Designing a minibinder against a ced-10-like Ras-related protein

A phenylalanine on a strand stands out in this site on Ras-related protein ced-10-like isoform X1, from Protostomia. Around it lie a short, mostly nonpolar helix and strands bearing polar and charged side chains.

Target: MKFVIVGDSGVGKTPLLTTFIEGVFPLEYVPTVFDIKSTEVTVKGQKVKLYLHDTTGLSDYEAVRVIAYPETDCFLLCFSLCNKESLASVQNKWYPEIRQHCPNAPIILVGTMLDIRQDTSKQKDPSNIVSSSEGEKTRKSLKAVKYVECSALTQEGLKEVFEKAVKTCLSKK

Starting binder: QETVLEYFRRMKREGRAREGKRLMNRMLISLAQGNDFEDRDAKGSFRIDAKDALKNRKALSRLTEQIADILEQ

In silico complex, binder last:
């Protein structure tokens, strides 16, 4: 089962994957151009091997990103709950790119950095916070299968992202 | 002279998995730019032609997953 994670640079894609696989939030950030991690999960009593493709959000790297897209079972389409521009990019950049290469693959919309939205003392710009209703409106507009909010730091919603994605793929087969 | 997978399997056996991930990244960037890629060490080498690799993007994507499986410990 193959998942590809996409979204603007800086929305926390690599920490999301690393924390899910390793169980701890990474202390050092190393810029990711292209990486593949694998893990095994159990959903509904079934063991499933996941290939998790981590891709850079930098615009110059579309040719590298699209190497990951063939045979994708589900896209994890990420934006930051602390960055309205990253949500706009979901509609204006990421969704068109995904559908150009994979017209039928299911999409899980993922709002990251939930811990910052939950704690006003961490917010550098409160006007840049994305509400749950704004995220759900975007999910409906894209016809994404699910919308999940999560924090890699606290792990809230983290397992749900991957459980929803796996269940979506299993229900279609 | 080795296949891509033989070269990466040897790197893993030699304890060079992190170096192997960096090598895979350099290979994919080069191929995506349309450039052939080759790597060599004291024991062997491999080469990939960019035109052949990009002709079958499904096969290229599967190759990257096979390499990732080899390098994972």
């Amino acid at each position: 089962m193959k998942f590809v994670i996409v979204g603007d640079s800086g929305v926390g894609k690599t920490p999301l994957l690393t924390t899910f696989i390793e169980g701890v939030f990474p202390l050092e950030y190393v810029p990711t151009v292209f990486d593949i991690k694998s893990t095994e999960v159990t959903v509904k009593g079934q063991k499933v091997k996941l290939y998790l493709h981590d891709t850079t959000g930098l615009s110059d790297y579309e040719a590298v990103r699209v190497i990951a897209y063939p045979e994708t079972d589900c896209f994890l389409l990420c934006f930051s709950l602390c960055n309205k521009e990253s949500l706009a990019s979901v509609q204006n950049k990421w969704y068109p790119e995904i559908r150009q290469h994979c017209p039928n693959a299911p999409i899980i919309l993922v709002g990251t950095m939930l811990d910052i939205r939950q704690d006003t003392s961490k917010q550098k710009d409160p006007s840049n916070i994305v509400s749950s209703s704004e995220g759900e409106k975007t999910r409906k507009s894209l016809k994404a299968v699910k919308y999940v909010e999560c924090s890699a730091l606290t792990q809230e919603g983290l397992k749900e992202v991957f459980e929803k994605a796996v269940k979506t793929c299993l229900s279609k087969k | 002279q080795e296949t891509v997978l033989e070269y990466f399997r040897r790197m893993k056996r030699e304890g060079r998995a992190r170096e192997g991930k960096r090598l895979m990244n350099r290979m994919l960037i080069s191929l995506a730019q349309g450039n052939d890629f080759e790597d060599r060490d004291a024991k062997g080498s491999f080469r990939i032609d960019a035109k052949d690799a990009l002709k079958n993007r499904k096969a290229l994507s599967r190759l990257t997953e096979q390499i990732a499986d080899i390098l994972e410990q």

The binder's helix 2 meets that phenylalanine, target F34, while its helix 4 runs across the neighbouring helix and strands. All structures and binding outcomes here are computed, not measured. Every mutation is in the binder, and each variant is compared with the template, the best design so far.

1. In helix 2, A32 rests against target A63 and V64; in helix 4, L60 rests against target I67. Does A32W with L60F retain, exceed or fall short of the template's binding? Prediction: it falls far short, and the template stays. The model finds no reliable binding arrangement. Either aromatic ring may be too bulky to fit against the target's helix, but their effects cannot be separated.

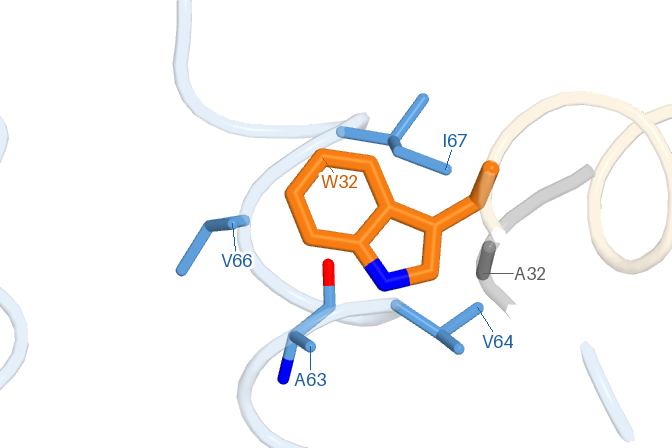
A32W near target A63, V64, V66 and I67, with the old side chain gray, the new one orange and target residues blue. Only one of the repeated predictions is pictured each time, with dashes for its possible hydrogen bonds; the text goes by what most predictions agree on, which may be fewer bonds.

2. T64, in helix 4, only grazes target F34, I36 and H53. Is T64A a good or a bad idea for binding? Prediction: neither, as binding holds about steady, and the template stays. The alanine just brushes target I36. The threonine's hydroxyl and methyl groups probably contribute little here.

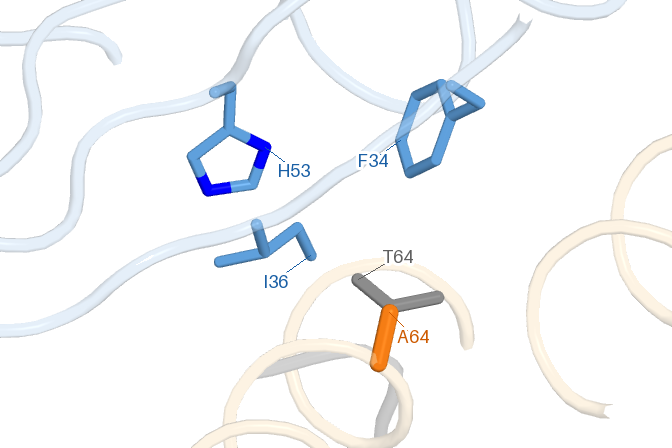
T64A with target F34, I36 and H53.

3. N25, in helix 2, lies against target F34 and hydrogen-bonds to its backbone. Is N25E a help, a hindrance or neither? Prediction: a help, and this variant becomes the template. E25 hydrogen-bonds to the backbone of target V33 and F34 and leans on V33, while binder K21 gains a hydrogen bond to the backbone of target I36. Glutamate's longer reach and hydrogen-bond-accepting carboxylate likely suit this exposed backbone.

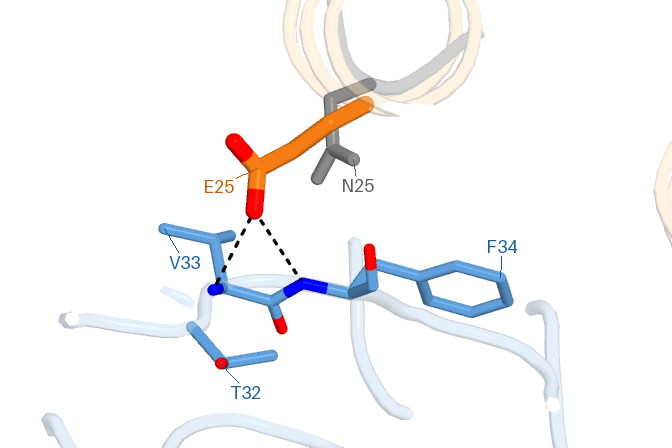
N25E with target T32, V33 and F34.

4. In helix 4, D69 forms a salt bridge with target K49 and both touches and hydrogen-bonds to target Y51. E72 lies against target K37 and hydrogen-bonds to target S38. What is the verdict on D69G with E72K? Prediction: very unfavourable, with much weaker binding, so both are discarded. Neither new residue keeps a lasting target contact. Binder E65 gains a salt bridge with target K2 but leaves Y51, and binder K21 and E25 lose backbone hydrogen bonds. Removing acids near target lysines probably hurts, and glycine may also loosen the helix.

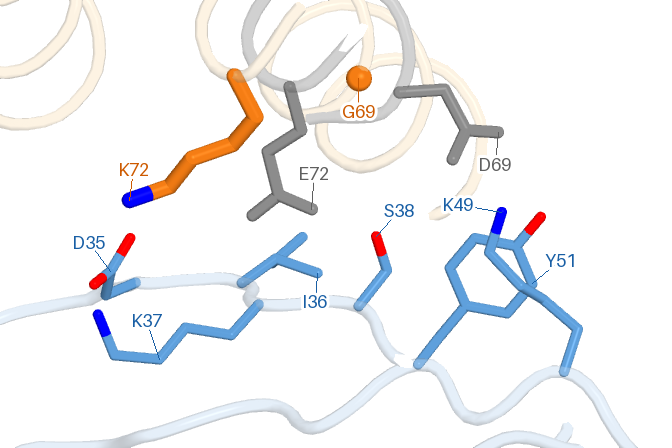
D69G and E72K with target D35, I36, K37, S38, K49 and Y51.

5. L28, in helix 2, nestles against target F34 and I67, and R62, in helix 4, forms a salt bridge with target E71. Does L28P with R62F make the binder less effective? Prediction: yes, far less, and the template stays. No trustworthy complex emerges. Proline tends to break helices and phenylalanine cannot pair with a charge, so either could be responsible.

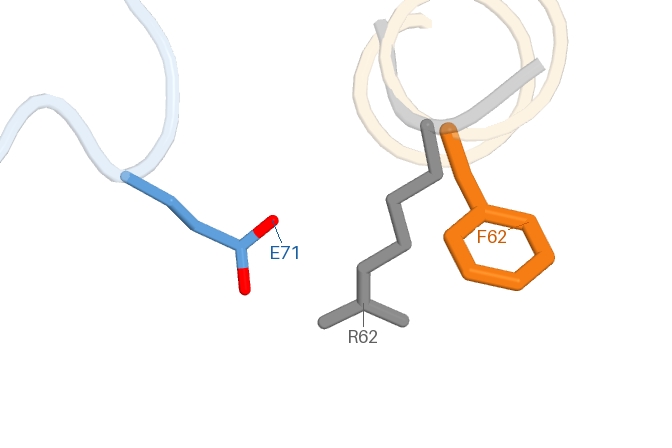
R62F near target E71, with the variant overlaid on the earlier design's pose.

6. Binder L28 spans target F34 and I67. Does L28Y retain, exceed or fall short of the template's binding? Prediction: it falls short and is dropped. The tyrosine keeps both partners, reaches target V64, and hydrogen-bonds to the backbone of target V64 and A68. Binder K58 also gains a salt bridge with target E71. However, binder E25, I29 and A32 lose their packing against target V33, Y61 and A63, respectively. The larger ring seems to win its contacts by displacing the rest of helix 2.

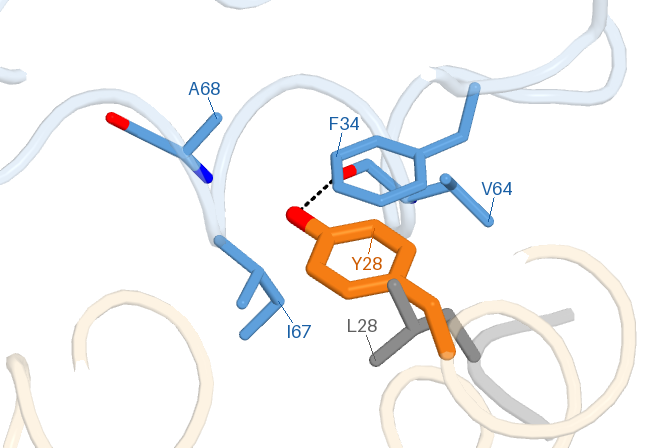
L28Y with target F34, V64, I67 and A68.

7. R57, in helix 4, skims target V66, I67 and P70, while E72 meets target K37 and S38. Is R57F with E72S a good or a bad idea? Prediction: a bad idea, as binding drops, and the template stays. F57 only skims V66 and P70, and S72 has no persistent partner. An awkward ring, the lost glutamate contacts or both could explain the drop.

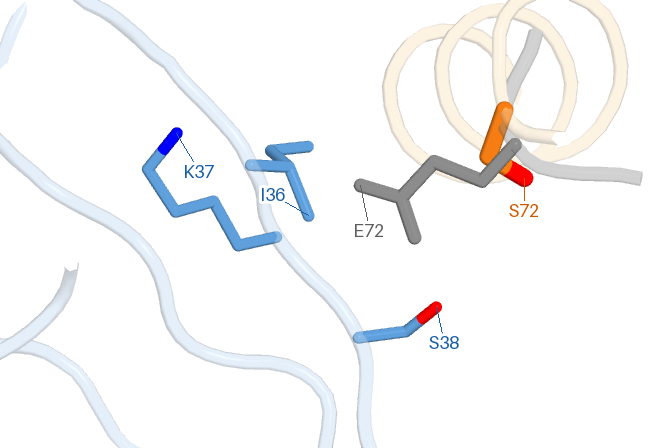
E72S with target I36, K37 and S38.

8. Binder E25 holds the backbone of target V33 and F34, and R57 sits lightly by target V66, I67 and P70. Is E25Y with R57S a help, a hindrance or neither? Prediction: a major hindrance, and neither is kept. The model cannot place the binder with confidence. A bulky tyrosine plausibly disrupts the backbone hydrogen bonds, though the serine may share the blame.

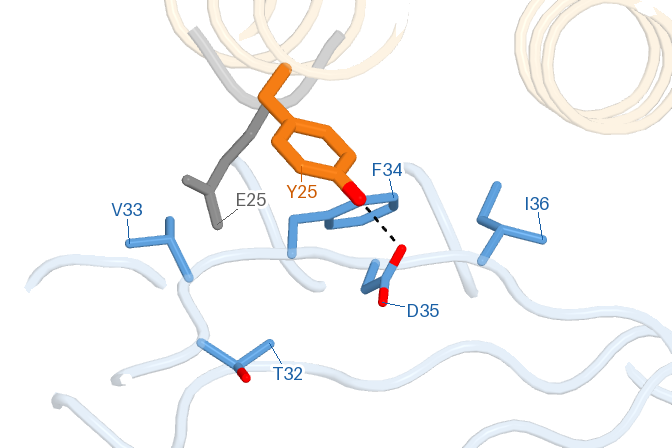
E25Y near target T32, V33, F34, D35 and I36.

9. Binder R57 grazes target V66, I67 and P70, and T64 grazes target F34, I36 and H53. What is the verdict on R57L with T64A? Prediction: favourable, with improved binding, and both enter the template. L57 keeps the same faint contacts, and A64 brushes F34 and I36, so contacts do not explain the gain. T64A alone was neutral, which hints that leucine suits this nonpolar edge, though the mutations may work together. Both new residues also favour helices.

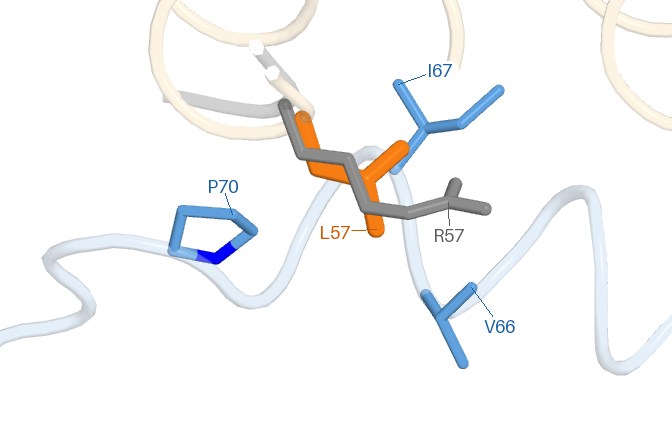
R57L with target V66, I67 and P70.

10. Binder A32 sits against target A63 and V64, and D69 engages target K49 and Y51. Does A32Y with D69N make the binder less effective? Prediction: yes, much less, and the template stays. No dependable binding mode appears. As in variant 1, a large ring at position 32 may lack room, but asparagine also gives up the charge that pairs with K49.

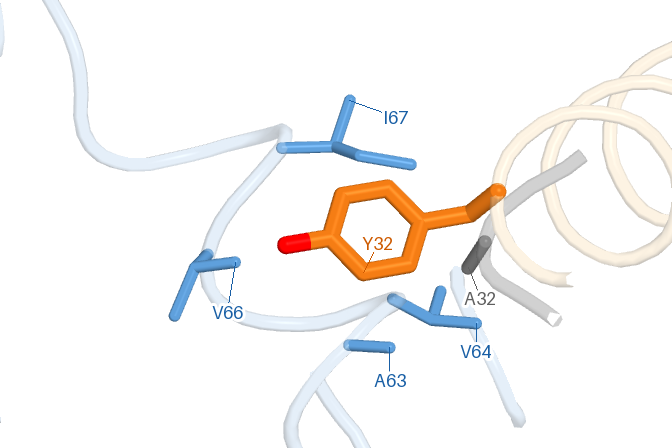
A32Y near target A63, V64, V66 and I67.

11. Binder E72 now hydrogen-bonds to the side chain and backbone of target S38. Does E72N retain, exceed or fall short of the template's binding? Prediction: it roughly retains it, and the template is unchanged. The shorter asparagine only brushes target I36, K37 and S38. These hydrogen bonds at the end of the helix appear dispensable, perhaps because water readily replaces them.

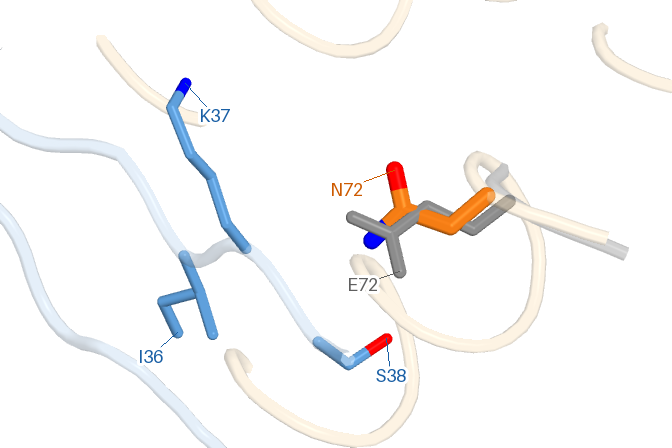
E72N with target I36, K37 and S38.

12. Binder E25 bonds to the backbone of target V33 and F34, and binder A68, in helix 4, touches target I36. Is E25R with A68F a good or a bad idea? Prediction: a bad idea, with weaker binding, so both are dropped. R25 bonds to the F34 backbone and forms a salt bridge with target D35, while F68 spreads over target I36, K37, S38 and Y51. But binder K21 loses its links to D35 and I36, and binder L28 leaves target I67. The arginine may compete with K21, or the ring may shift the binder.

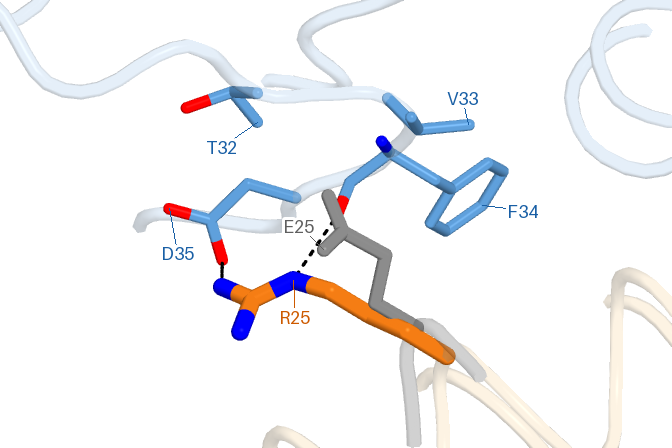
E25R with target T32, V33, F34 and D35.

13. A42, in a binder loop, has no regular target contact, whereas E72 bonds to target S38. Is A42S with E72A a help, a hindrance or neither? Prediction: neither, really, and the template stays. Neither new residue engages the target. Position 72 again looks tolerant, which suggests that R57F and D69G mattered more in variants 7 and 4, although those used an earlier template.

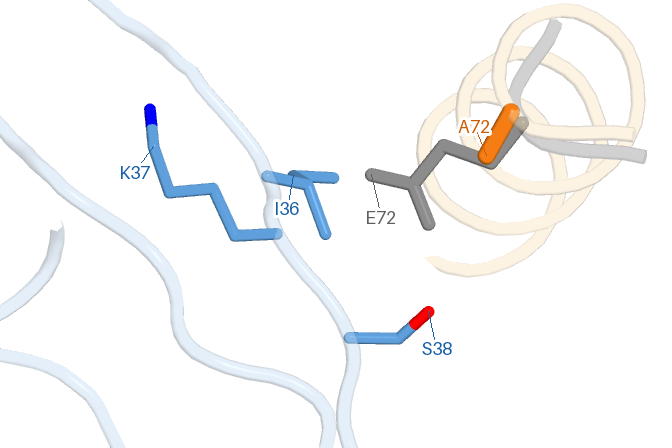
E72A with target I36, K37 and S38.

14. Binder L60 presses against target I67. What is the verdict on L60I? Prediction: unfavourable, with weaker binding, so leucine stays. The isoleucine hardly reaches I67. It is the same size as leucine but branches closer to the backbone, which probably spoils the fit and suits a helix less well.

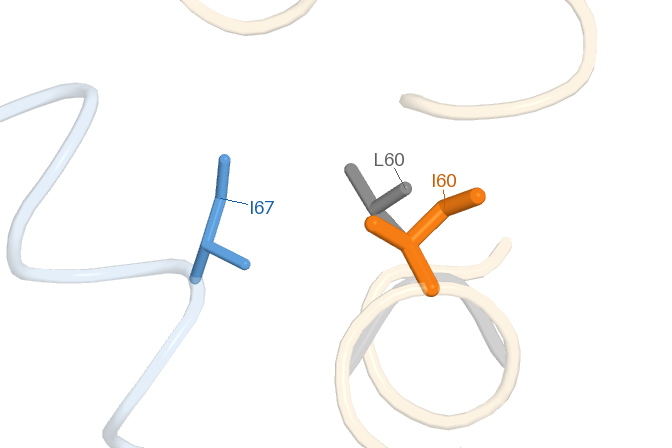
L60I with target I67.

15. D39, in the binder's first strand, has no lasting target contact. E65, in helix 4, lies against target Y51 and H53 and hydrogen-bonds to H53. Does D39E with E65I make the binder less effective? Prediction: no, more effective, and both join the template. E39 remains unengaged, I65 rests on both rings without the hydrogen bond, and binder E72 regains contact with target K37. A nonpolar side chain may cover these rings without the cost of burying a charge, though an indirect effect of D39E cannot be excluded.

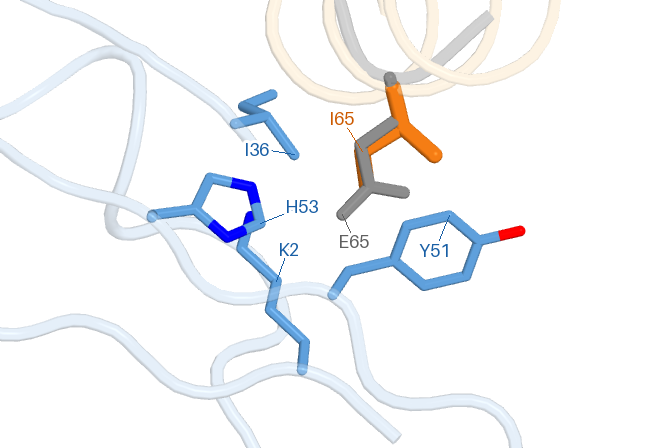
E65I with target K2, I36, Y51 and H53.

16. I29, in helix 2, touches target V33. S61, in helix 4, sits against target P70 and hydrogen-bonds to target K2 and the backbone of target I67. Does I29F with S61F retain, exceed or fall short of the template's binding? Prediction: it falls far short and is discarded. The model settles on no credible complex. Phenylalanine cannot make serine's side-chain hydrogen bonds, and either ring could crowd the interface.

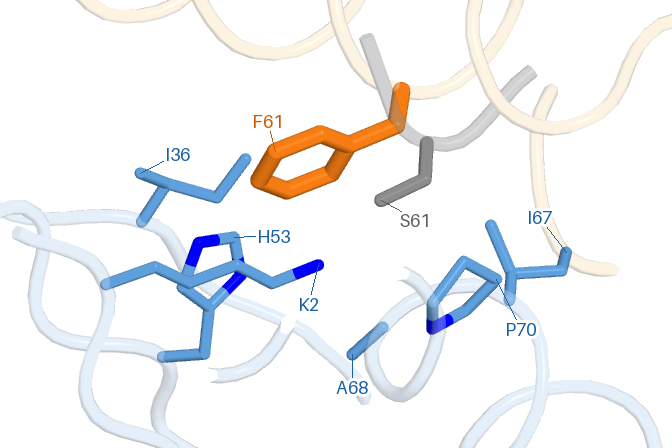
S61F near target K2, I36, H53, I67, A68 and P70.

17. Binder L60 contacts target I67, and D69 holds target K49 and Y51. Is L60V with D69W a good or a bad idea? Prediction: a bad idea, as binding declines, and the template stays. V60 only grazes I67, echoing L60I, and W69 merely brushes Y51, with no salt bridge or hydrogen bond. Both losses probably count.

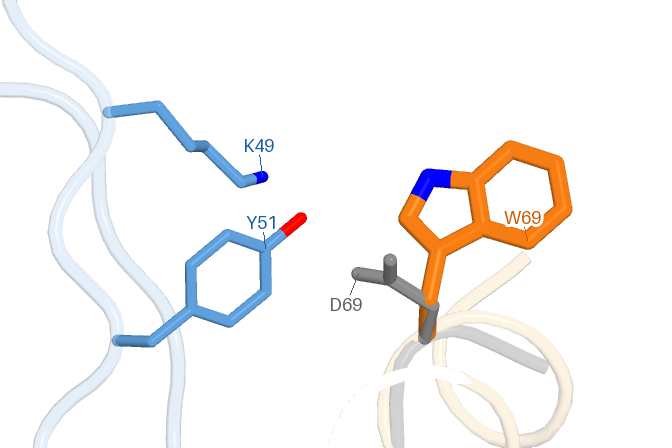
D69W with target K49 and Y51.

The best design is variant 15, carrying N25E, D39E, R57L, T64A and E65I. Its modelled interface is confident, and its predicted binding is far better than the starting binder's.

Final binder: QETVLEYFRRMKREGRAREGKRLMERMLISLAQGNDFEERDAKGSFRIDAKDALKNLKALSRLAIQIADILEQ

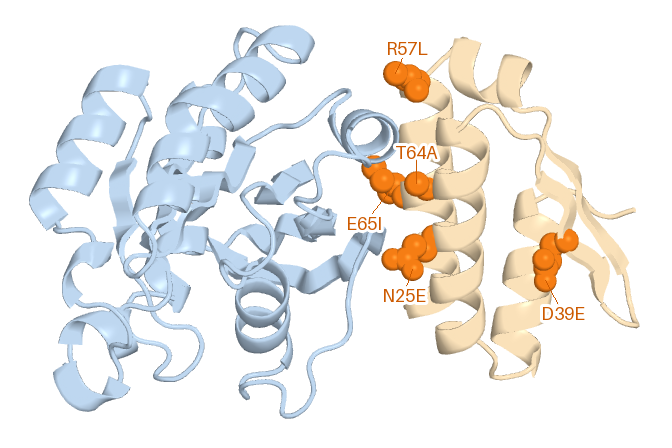
The final complex, with the target pale blue, the binder pale orange and side chains that differ from the start as orange spheres.

Against this target, the predictions favour a closely fitted nonpolar centre. Binder L28 covers target F34 and I67, binder L60 also meets I67, and binder I29 meets target V33. Small alanines at binder positions 32 and 68 face target A63 and V64, and target I36, respectively. Leucine at 57, alanine at 64 and isoleucine at 65 are favoured too, though each arrived with another mutation.

Around that centre, the predictions favour glutamate at binder position 25 for the backbone of target V33 and F34. They also support keeping binder K21 for target D35, a small hydrogen-bonding S61 for target K2 and the I67 backbone, R62 for target E71, and D69 for target K49 and Y51, although none of these was changed alone. Binder position 72 tolerates asparagine or alanine.

The predictions argue against early-branching side chains at binder position 60, against proline or glycine within the binding helices, and against added bulk. Every variant that introduces an aromatic ring is predicted to bind less well, mostly alongside a second mutation, and even when the ring makes new contacts.